A serine at the start of a helix is the landmark of this site on an acyl carrier protein from Bacillaceae. Acidic side chains lie around it, and a hydrophobic patch follows along the helix. The binder is a 92-residue minibinder.

Target sequence: MEKQEMLKVIQSSITSFTSLKAEKINFNSDMSGDLALDSTDRVELVLDLEEKFKISIPQDDYSWCKTIDDVITLIGKIQNSQEVSQ

Starting binder: SNLSPHEQVVQGIKELFARHKARIEERIAQKDFKAAAKFLETFIGFGKDMMEAVKDQVSQEELEEEAELLEELAEELAQLIEEGAEAAGLSQ

Folding the sequences together gives this model.
């Protein structure tokens, strides 16, 4: 359910700055190929996700993400890093 | 019949520049200079990714041309942000 909740957050973010409908945004959606998100759309997304999850997302890590699930996995790894940093 | 890998990167960097410049101008108008800087940072990162993707298919001279273009355009965006910040009173 944690991944499903993250998906809903990502759907809300993407629909706020694109004309995409939430039903087109799923775990296996390719951001470039399926959703047609260009470079600036992906920056808008990462800016919003950094704020909503209170994290910093390195560009090098984000650039490897192709699908929504890749983004969710990355956020989870960053959040776990913050919890273990001590 | 297709663009060479080098020409594809040059065209891609110019298209990336146009898109990122538009978003930077939007964020400057909103006085959101943190976001404007993020668009500049990612422009540089995506540009470098394009160059890396074809580096084994281009000459050293072509790679240097791509790097010079990316640097020149990044400097233009940085100056645009600086001028916007000055107009908003942030660097006085």
């Amino acid at each position: 359910m944690e991944k499903q909740e993250m998906l809903k957050v990502i759907q809300s973010s993407i629909t706020s700055f694109t004309s995409l409908k939430a039903e087109k945004i799923n775990f296996n959606s390719d951001m470039s190929g399926d959703l047609a998100l260009d470079s600036t759309d992906r920056v808008e997304l990462v800016l919003d996700l950094e704020e909503k999850f209170k994290i910093s997302i390195p560009q090098d890590d984000y650039s490897w993400c192709k699908t929504i699930d890749d983004v969710i996995t990355l956020i989870g790894k960053i959040q776990n890093s913050q919890e273990v940093s001590q | 019949s297709n663009l060479s890998p080098h020409e594809q990167v040059v065209q891609g960097i110019k298209e990336l520049f146009a898109r990122h410049k538009a978003r930077i101008e939007e964020r400057i108008a909103q006085k959101d200079f943190k976001a404007a800087a993020k668009f500049l940072e990612t422009f540089i990162g995506f540009g470098k990714d394009m160059m890396e993707a074809v580096k084994d298919q281009v000459s050293q001279e072509e790679l240097e041309e791509e790097a010079e273009l990316l640097e020149e355009l990044a400097e233009e965006l940085a100056q645009l942000i600086e001028e916007g910040a000055e107009a908003a009173g942030l660097s006085q």

All structures here are computed, and each change in binding is a model's judgement of the interface rather than a measurement.

At the start, the binder's first helix makes the polar contacts around that serine, target Ser39. Binder His20 hydrogen-bonds to it, while binder Arg19, Arg23 and Arg27 form salt bridges with target Asp38, Asp41 and Glu44. The second helix lays Ala35, Lys38, Phe39, Thr42 and Phe46 along a surface that includes target Ser39, Val43 and Leu47.

## Step 1: Leu16Thr and Lys38Leu

Under Leu16Thr and Lys38Leu, predicted binding is far worse, and the model finds no reliable pose. Binder Leu16 only grazes target Ser39, whereas binder Lys38 rests on target Leu47 and pairs with Glu50. Losing that salt bridge may hurt, as may putting threonine, a poor helix former, into the first helix. The two effects can't be separated.

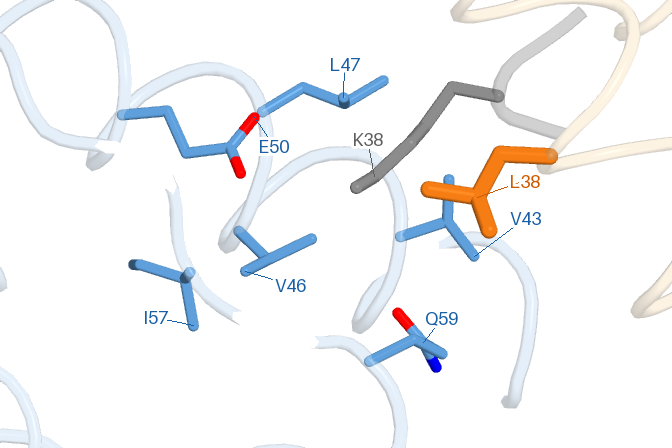
Lys38Leu near target Val43, Leu47 and Glu50, with the old side chain gray, the new one orange and target residues blue. In every panel, a dashed line is a polar contact in that particular model; only those that persist from model to model count as bonds in the text.

## Step 2: Arg23Leu and Thr42His

With Arg23Leu and Thr42His, modelled binding weakens sharply, leaving no dependable complex. Binder Arg23 hydrogen-bonds to target Thr40 and bridges to Asp41 and Glu44, none of which leucine can do. Histidine also brings a polar ring to where binder Thr42 meets target Val43 and Gln59. Either edit could be responsible.

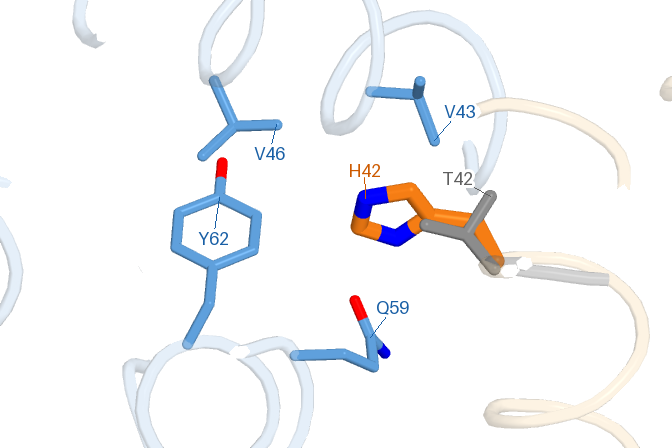
Thr42His laid onto the earlier pose, beside target Val43, Val46, Gln59 and Tyr62.

## Step 3: Arg19Met and Lys38Ile

For Arg19Met and Lys38Ile, the computed change in binding is an increase. Binder Met19 lies against target Asp38 in place of arginine's salt bridge. Binder Ile38 touches target Val43, giving up lysine's contacts with Leu47 and Glu50. Nonpolar packing apparently makes up for two lost charge pairs, though one edit could be masking a cost of the other. Both carry forward in the current lead.

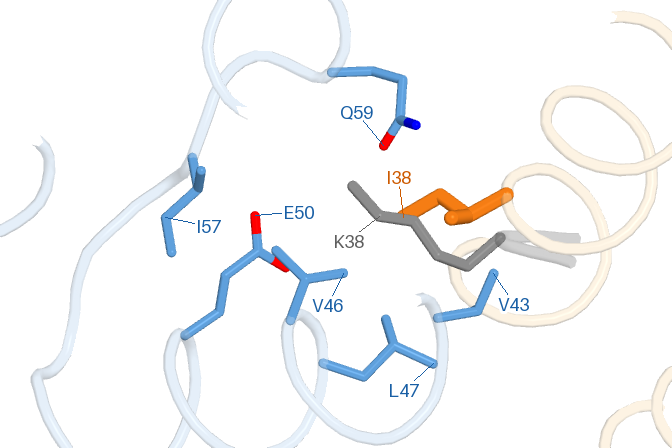
Lys38Ile among target Val43, Val46, Leu47 and Glu50.

## Step 4: Thr42Phe and Phe46Asp

The Thr42Phe and Phe46Asp variant loses much of its predicted affinity and can't be placed with confidence. In the current lead, binder Thr42 touches target Val43 and binder Phe46 covers target Ser39. The edits add bulk at the first spot and, at the second, replace a ring with a carboxylate that this acidic target might repel.

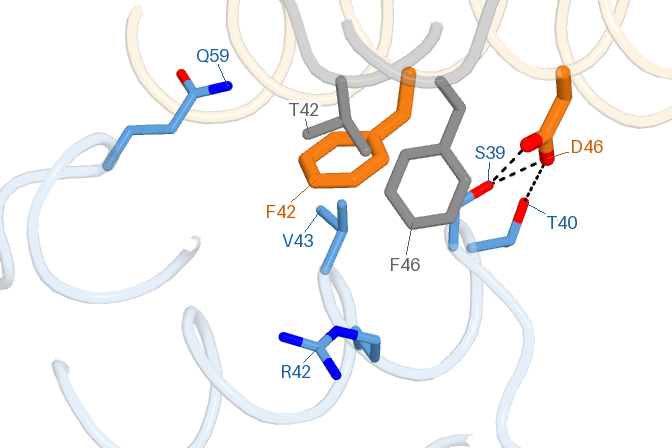
Thr42Phe and Phe46Asp with target Ser39, Arg42, Val43 and Gln59.

## Step 5: Thr42Phe

Relative to the current lead, Thr42Phe alone is predicted to bind better, and it is kept. Threonine reaches only target Val43, while the ring also reaches Val46, Gln59 and Tyr62, apparently filling a largely hydrophobic hollow. Binder Ile38 shifts from target Val43 to Leu47, which binder Phe39 now touches too.

This variant differs from the previous one only at binder position 46, which points to Phe46Asp as the cause of that loss.

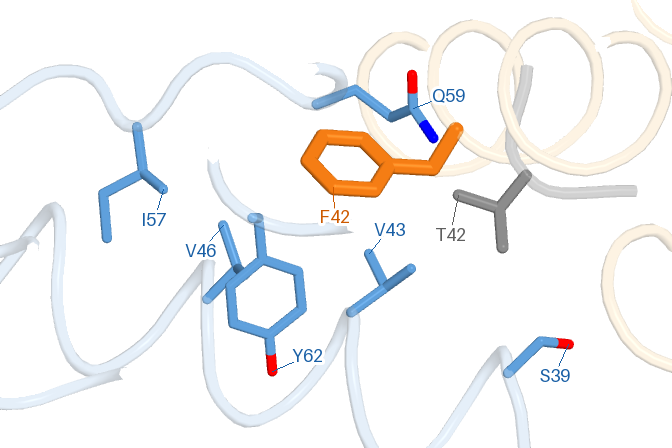
Thr42Phe among target Val43, Val46, Gln59 and Tyr62.

## Step 6: Ala35Leu

Under Ala35Leu, computed binding is far worse. Binder Ala35 already meets target Leu47 with just a methyl group, and with leucine no convincing pose emerges. The likely reason is crowding: a hydrophobic neighbour only rewards a larger side chain if there is room for one.

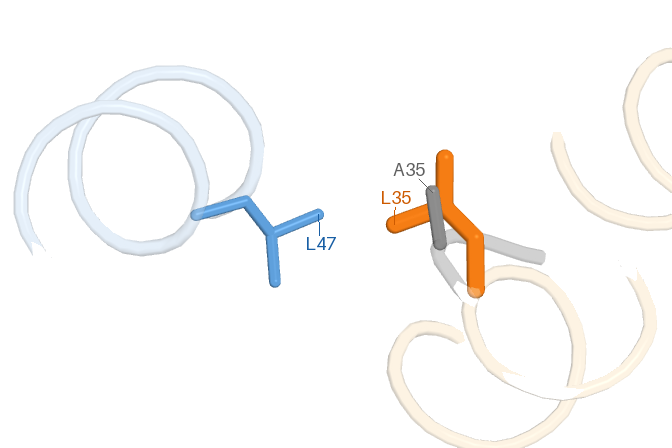
Ala35Leu opposite target Leu47.

## Step 7: Phe42Tyr and Gly45Lys

With Phe42Tyr and Gly45Lys, predicted binding falls steeply and the docking becomes uncertain. Tyrosine adds a hydroxyl to the ring lodged against target Val43, Val46 and Tyr62, where it may lack a partner. Binder Gly45 only skims target Gln59, but a long lysine might collide there. Neither edit is tested alone.

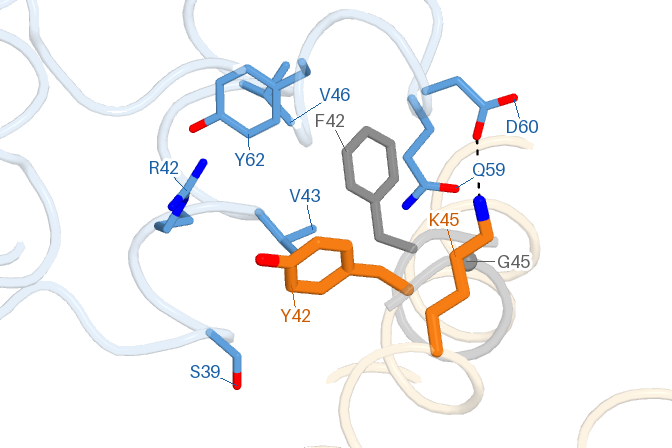
Phe42Tyr and Gly45Lys with target Val43, Val46, Gln59, Asp60 and Tyr62.

## Step 8: Arg27Asn

For Arg27Asn, the modelled change is a large decrease in binding, with no trustworthy pose. Binder Arg27 forms a salt bridge with target Glu44, and asparagine is both neutral and much shorter. That charge pair seems important even though binder Arg23 engages the same glutamate.

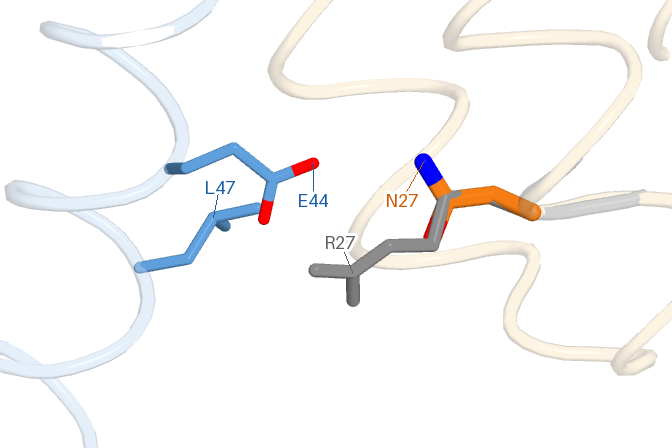
Arg27Asn laid onto the earlier pose, near target Glu44 and Leu47.

## Step 9: Leu16Gln and Arg23Lys

The Leu16Gln and Arg23Lys variant is expected to lose a great deal of affinity. Binder Gln16 gains a hydrogen bond to target Ser39, which leucine hardly touches. Binder Lys23 still leans on target Thr40 and pairs with Glu44, but loses arginine's hydrogen bond to Thr40 and its bridge to Asp41.

Arginine's broad guanidinium group can serve more partners than lysine's amine, which may explain the loss. A polar residue at position 16 could also disturb the binder's own packing.

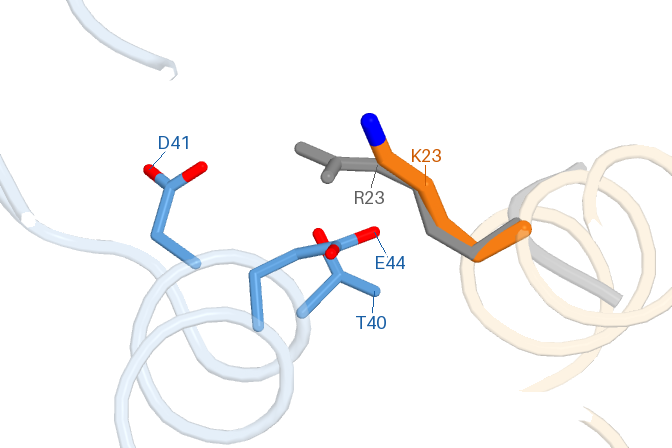
Arg23Lys with target Thr40, Asp41 and Glu44.

## Step 10: Phe42Met and Phe46Tyr

Against the current lead, Phe42Met with Phe46Tyr is predicted to bind far worse. Methionine replaces the flat ring beside target Val43, Val46 and Tyr62 with a flexible chain, and tyrosine adds a hydroxyl to the ring over target Ser39. No reliable complex results, so the contacts can't say which matters more.

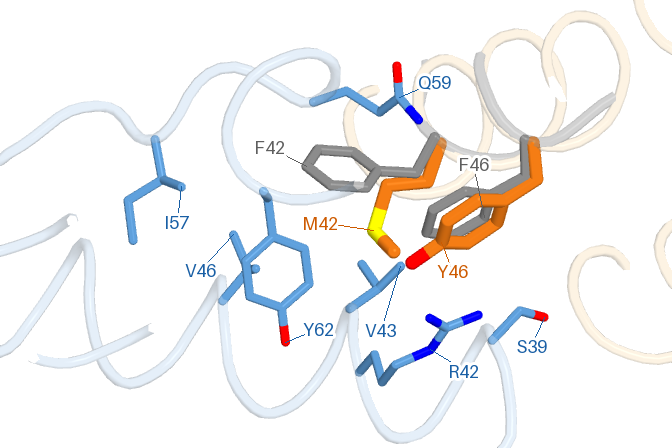
Phe42Met and Phe46Tyr laid onto the earlier pose, with target Ser39, Val43, Val46 and Tyr62.

## Step 11: His20Asn

Under His20Asn, modelled binding is worse. Binder His20 hydrogen-bonds to target Ser39 and sits against Thr40, while asparagine only brushes them. An amide can form hydrogen bonds too, so the shortfall is probably one of reach and shape.

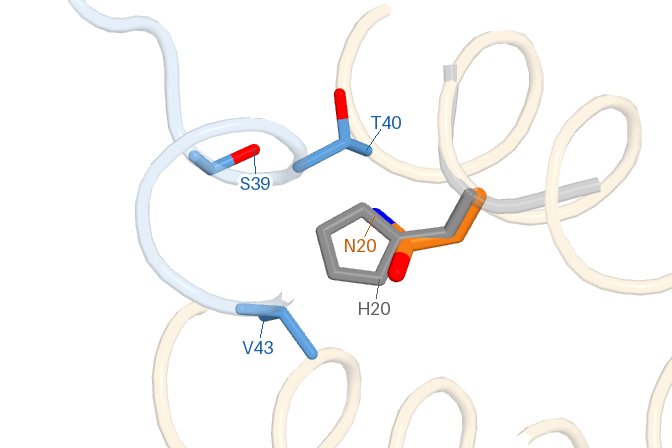
His20Asn beside target Ser39, Thr40 and Val43.

## Step 12: Phe33Met and Ile38Lys

With Phe33Met and Ile38Lys, predicted binding improves, and both enter the current lead. Where binder Ile38 touches only target Leu47, the restored lysine runs along target Val43, Leu47 and Glu50, pairs with Glu50 and hydrogen-bonds to the Ile57 backbone. Nearby, binder Glu41 now meets target Gln59 and bonds to its backbone, and binder Phe42 picks up target Pro58.

Binder position 33 has no steady target contact before or after. Lysine is thus the more visible explanation, but Met33 could help by changing how the binder's helices settle.

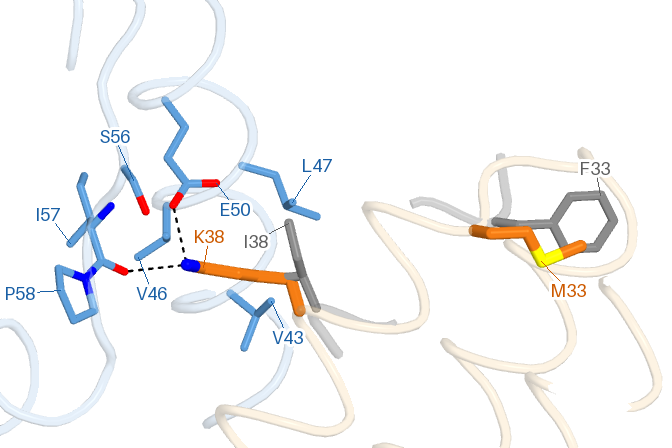
Ile38Lys and Phe33Met, with target Val43, Leu47, Glu50 and Ile57.

## Step 13: Lys38Met

For Lys38Met, the computed effect is a decrease in binding. Methionine covers target Val43, Val46 and Leu47, but lysine's links to target Glu50 and the Ile57 backbone disappear. Binder Phe42 also loses target Pro58. Methionine resembles lysine without its charged tip, so this suggests that the tip contributes.

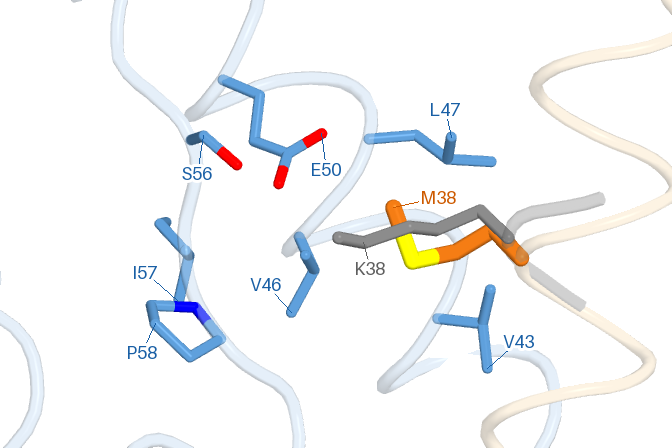
Lys38Met among target Val43, Val46, Leu47, Glu50 and Ile57.

## Step 14: Ala35Phe and Lys38Leu

The Ala35Phe and Lys38Leu variant suffers a large drop in predicted affinity and has no settled pose. Phenylalanine probably crowds target Leu47, as suspected for Ala35Leu. Leucine at binder position 38 also can't supply lysine's polar bonds to target Glu50 and Ile57, so both edits may contribute.

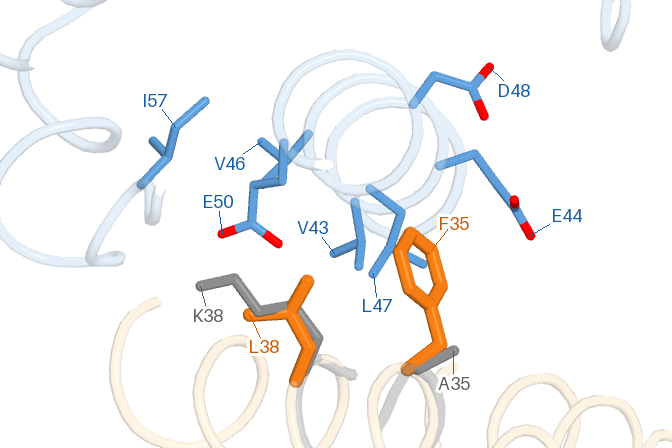
Ala35Phe and Lys38Leu laid onto the earlier pose, near target Val43, Leu47 and Glu50.

## Step 15: Lys38Phe and Phe46Gln

Compared with the current lead, Lys38Phe with Phe46Gln is expected to bind far worse. Binder Phe38 contacts target Val43, Val46, Leu47 and Glu50, without lysine's polar bonds. Binder Gln46 hydrogen-bonds to the backbone of target Ser39 but gives up the ring's packing against Ser39 and Arg42.

Binder His20 also stops packing against target Ser39, and binder Glu41 lets go of target Gln59, suggesting that the pair loosens the wider interface.

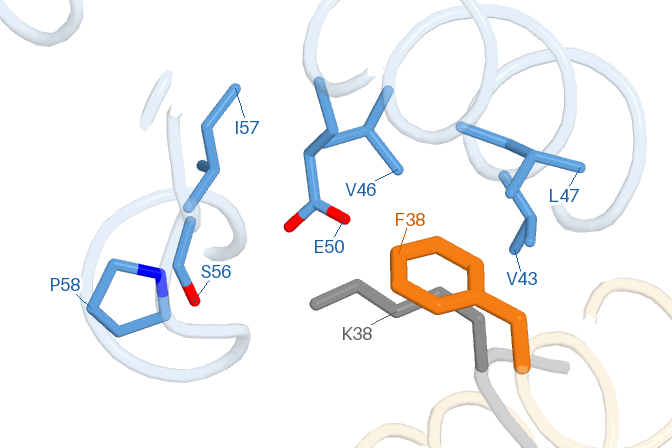
Lys38Phe with target Val43, Val46, Leu47 and Glu50.

## Step 16: Phe42Arg

Under Phe42Arg, predicted binding is far worse, and the model can't place the binder reliably. Binder Phe42 nestles among target Val43, Val46, Pro58, Gln59 and Tyr62. The target is acidic overall, but none of these residues offers a countercharge, so burying arginine here is probably costly.

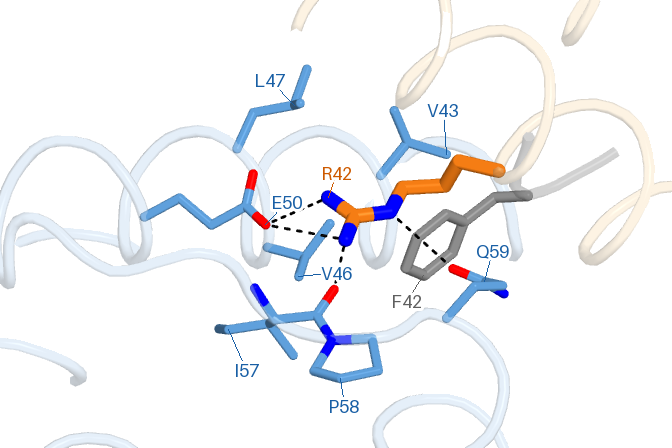
Phe42Arg among target Val43, Val46, Pro58 and Gln59.

## What this target wants

The best design is the one from step 12, predicted to bind far better than the start. It carries Arg19Met, Phe33Met and Thr42Phe, with position 38 back at lysine.

Final binder: SNLSPHEQVVQGIKELFAMHKARIEERIAQKDMKAAAKFLEFFIGFGKDMMEAVKDQVSQEELEEEAELLEELAEELAQLIEEGAEAAGLSQ

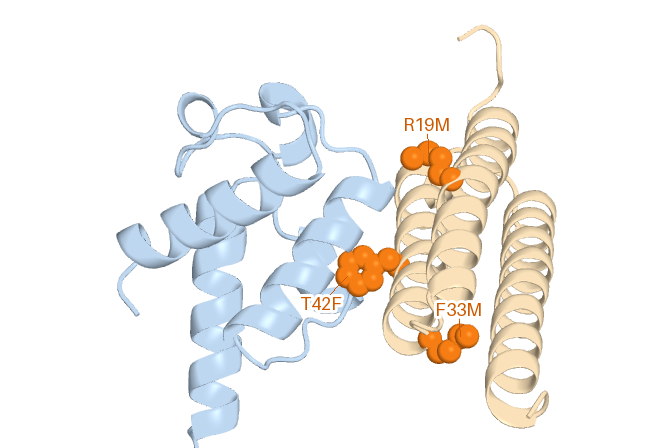
The whole final complex, with the target pale blue, the binder pale orange and side chains that differ from the start as orange spheres.

On the binder's first helix, the predictions favor polar side chains with enough reach: His20 for target Ser39, Arg23 for target Thr40, Asp41 and Glu44, and Arg27 for target Glu44. Binder position 19 can do without a charge, with methionine resting on target Asp38 and Thr40.

On the second helix, they favor phenylalanine at 42, facing target Val43, Val46 and Tyr62, and at 46, over target Ser39 and Arg42. Binder Phe39, never edited, spans target Thr40 to Leu47. Position 35 does best as a small alanine. With Phe42 present, position 38 prefers lysine, whose stem packs while its tip reaches target Glu50 and Ile57. Binder Glu41 and Asp49 add hydrogen bonds to target Gln59, though their value is untested.

The predictions argue against bulk at binder position 35, arginine at 42, aspartate at 46, and shortening 20 or 27 to asparagine. They favor a binder that puts positive charge directly opposite the target's carboxylates and plain aromatic rings on the surface beside them.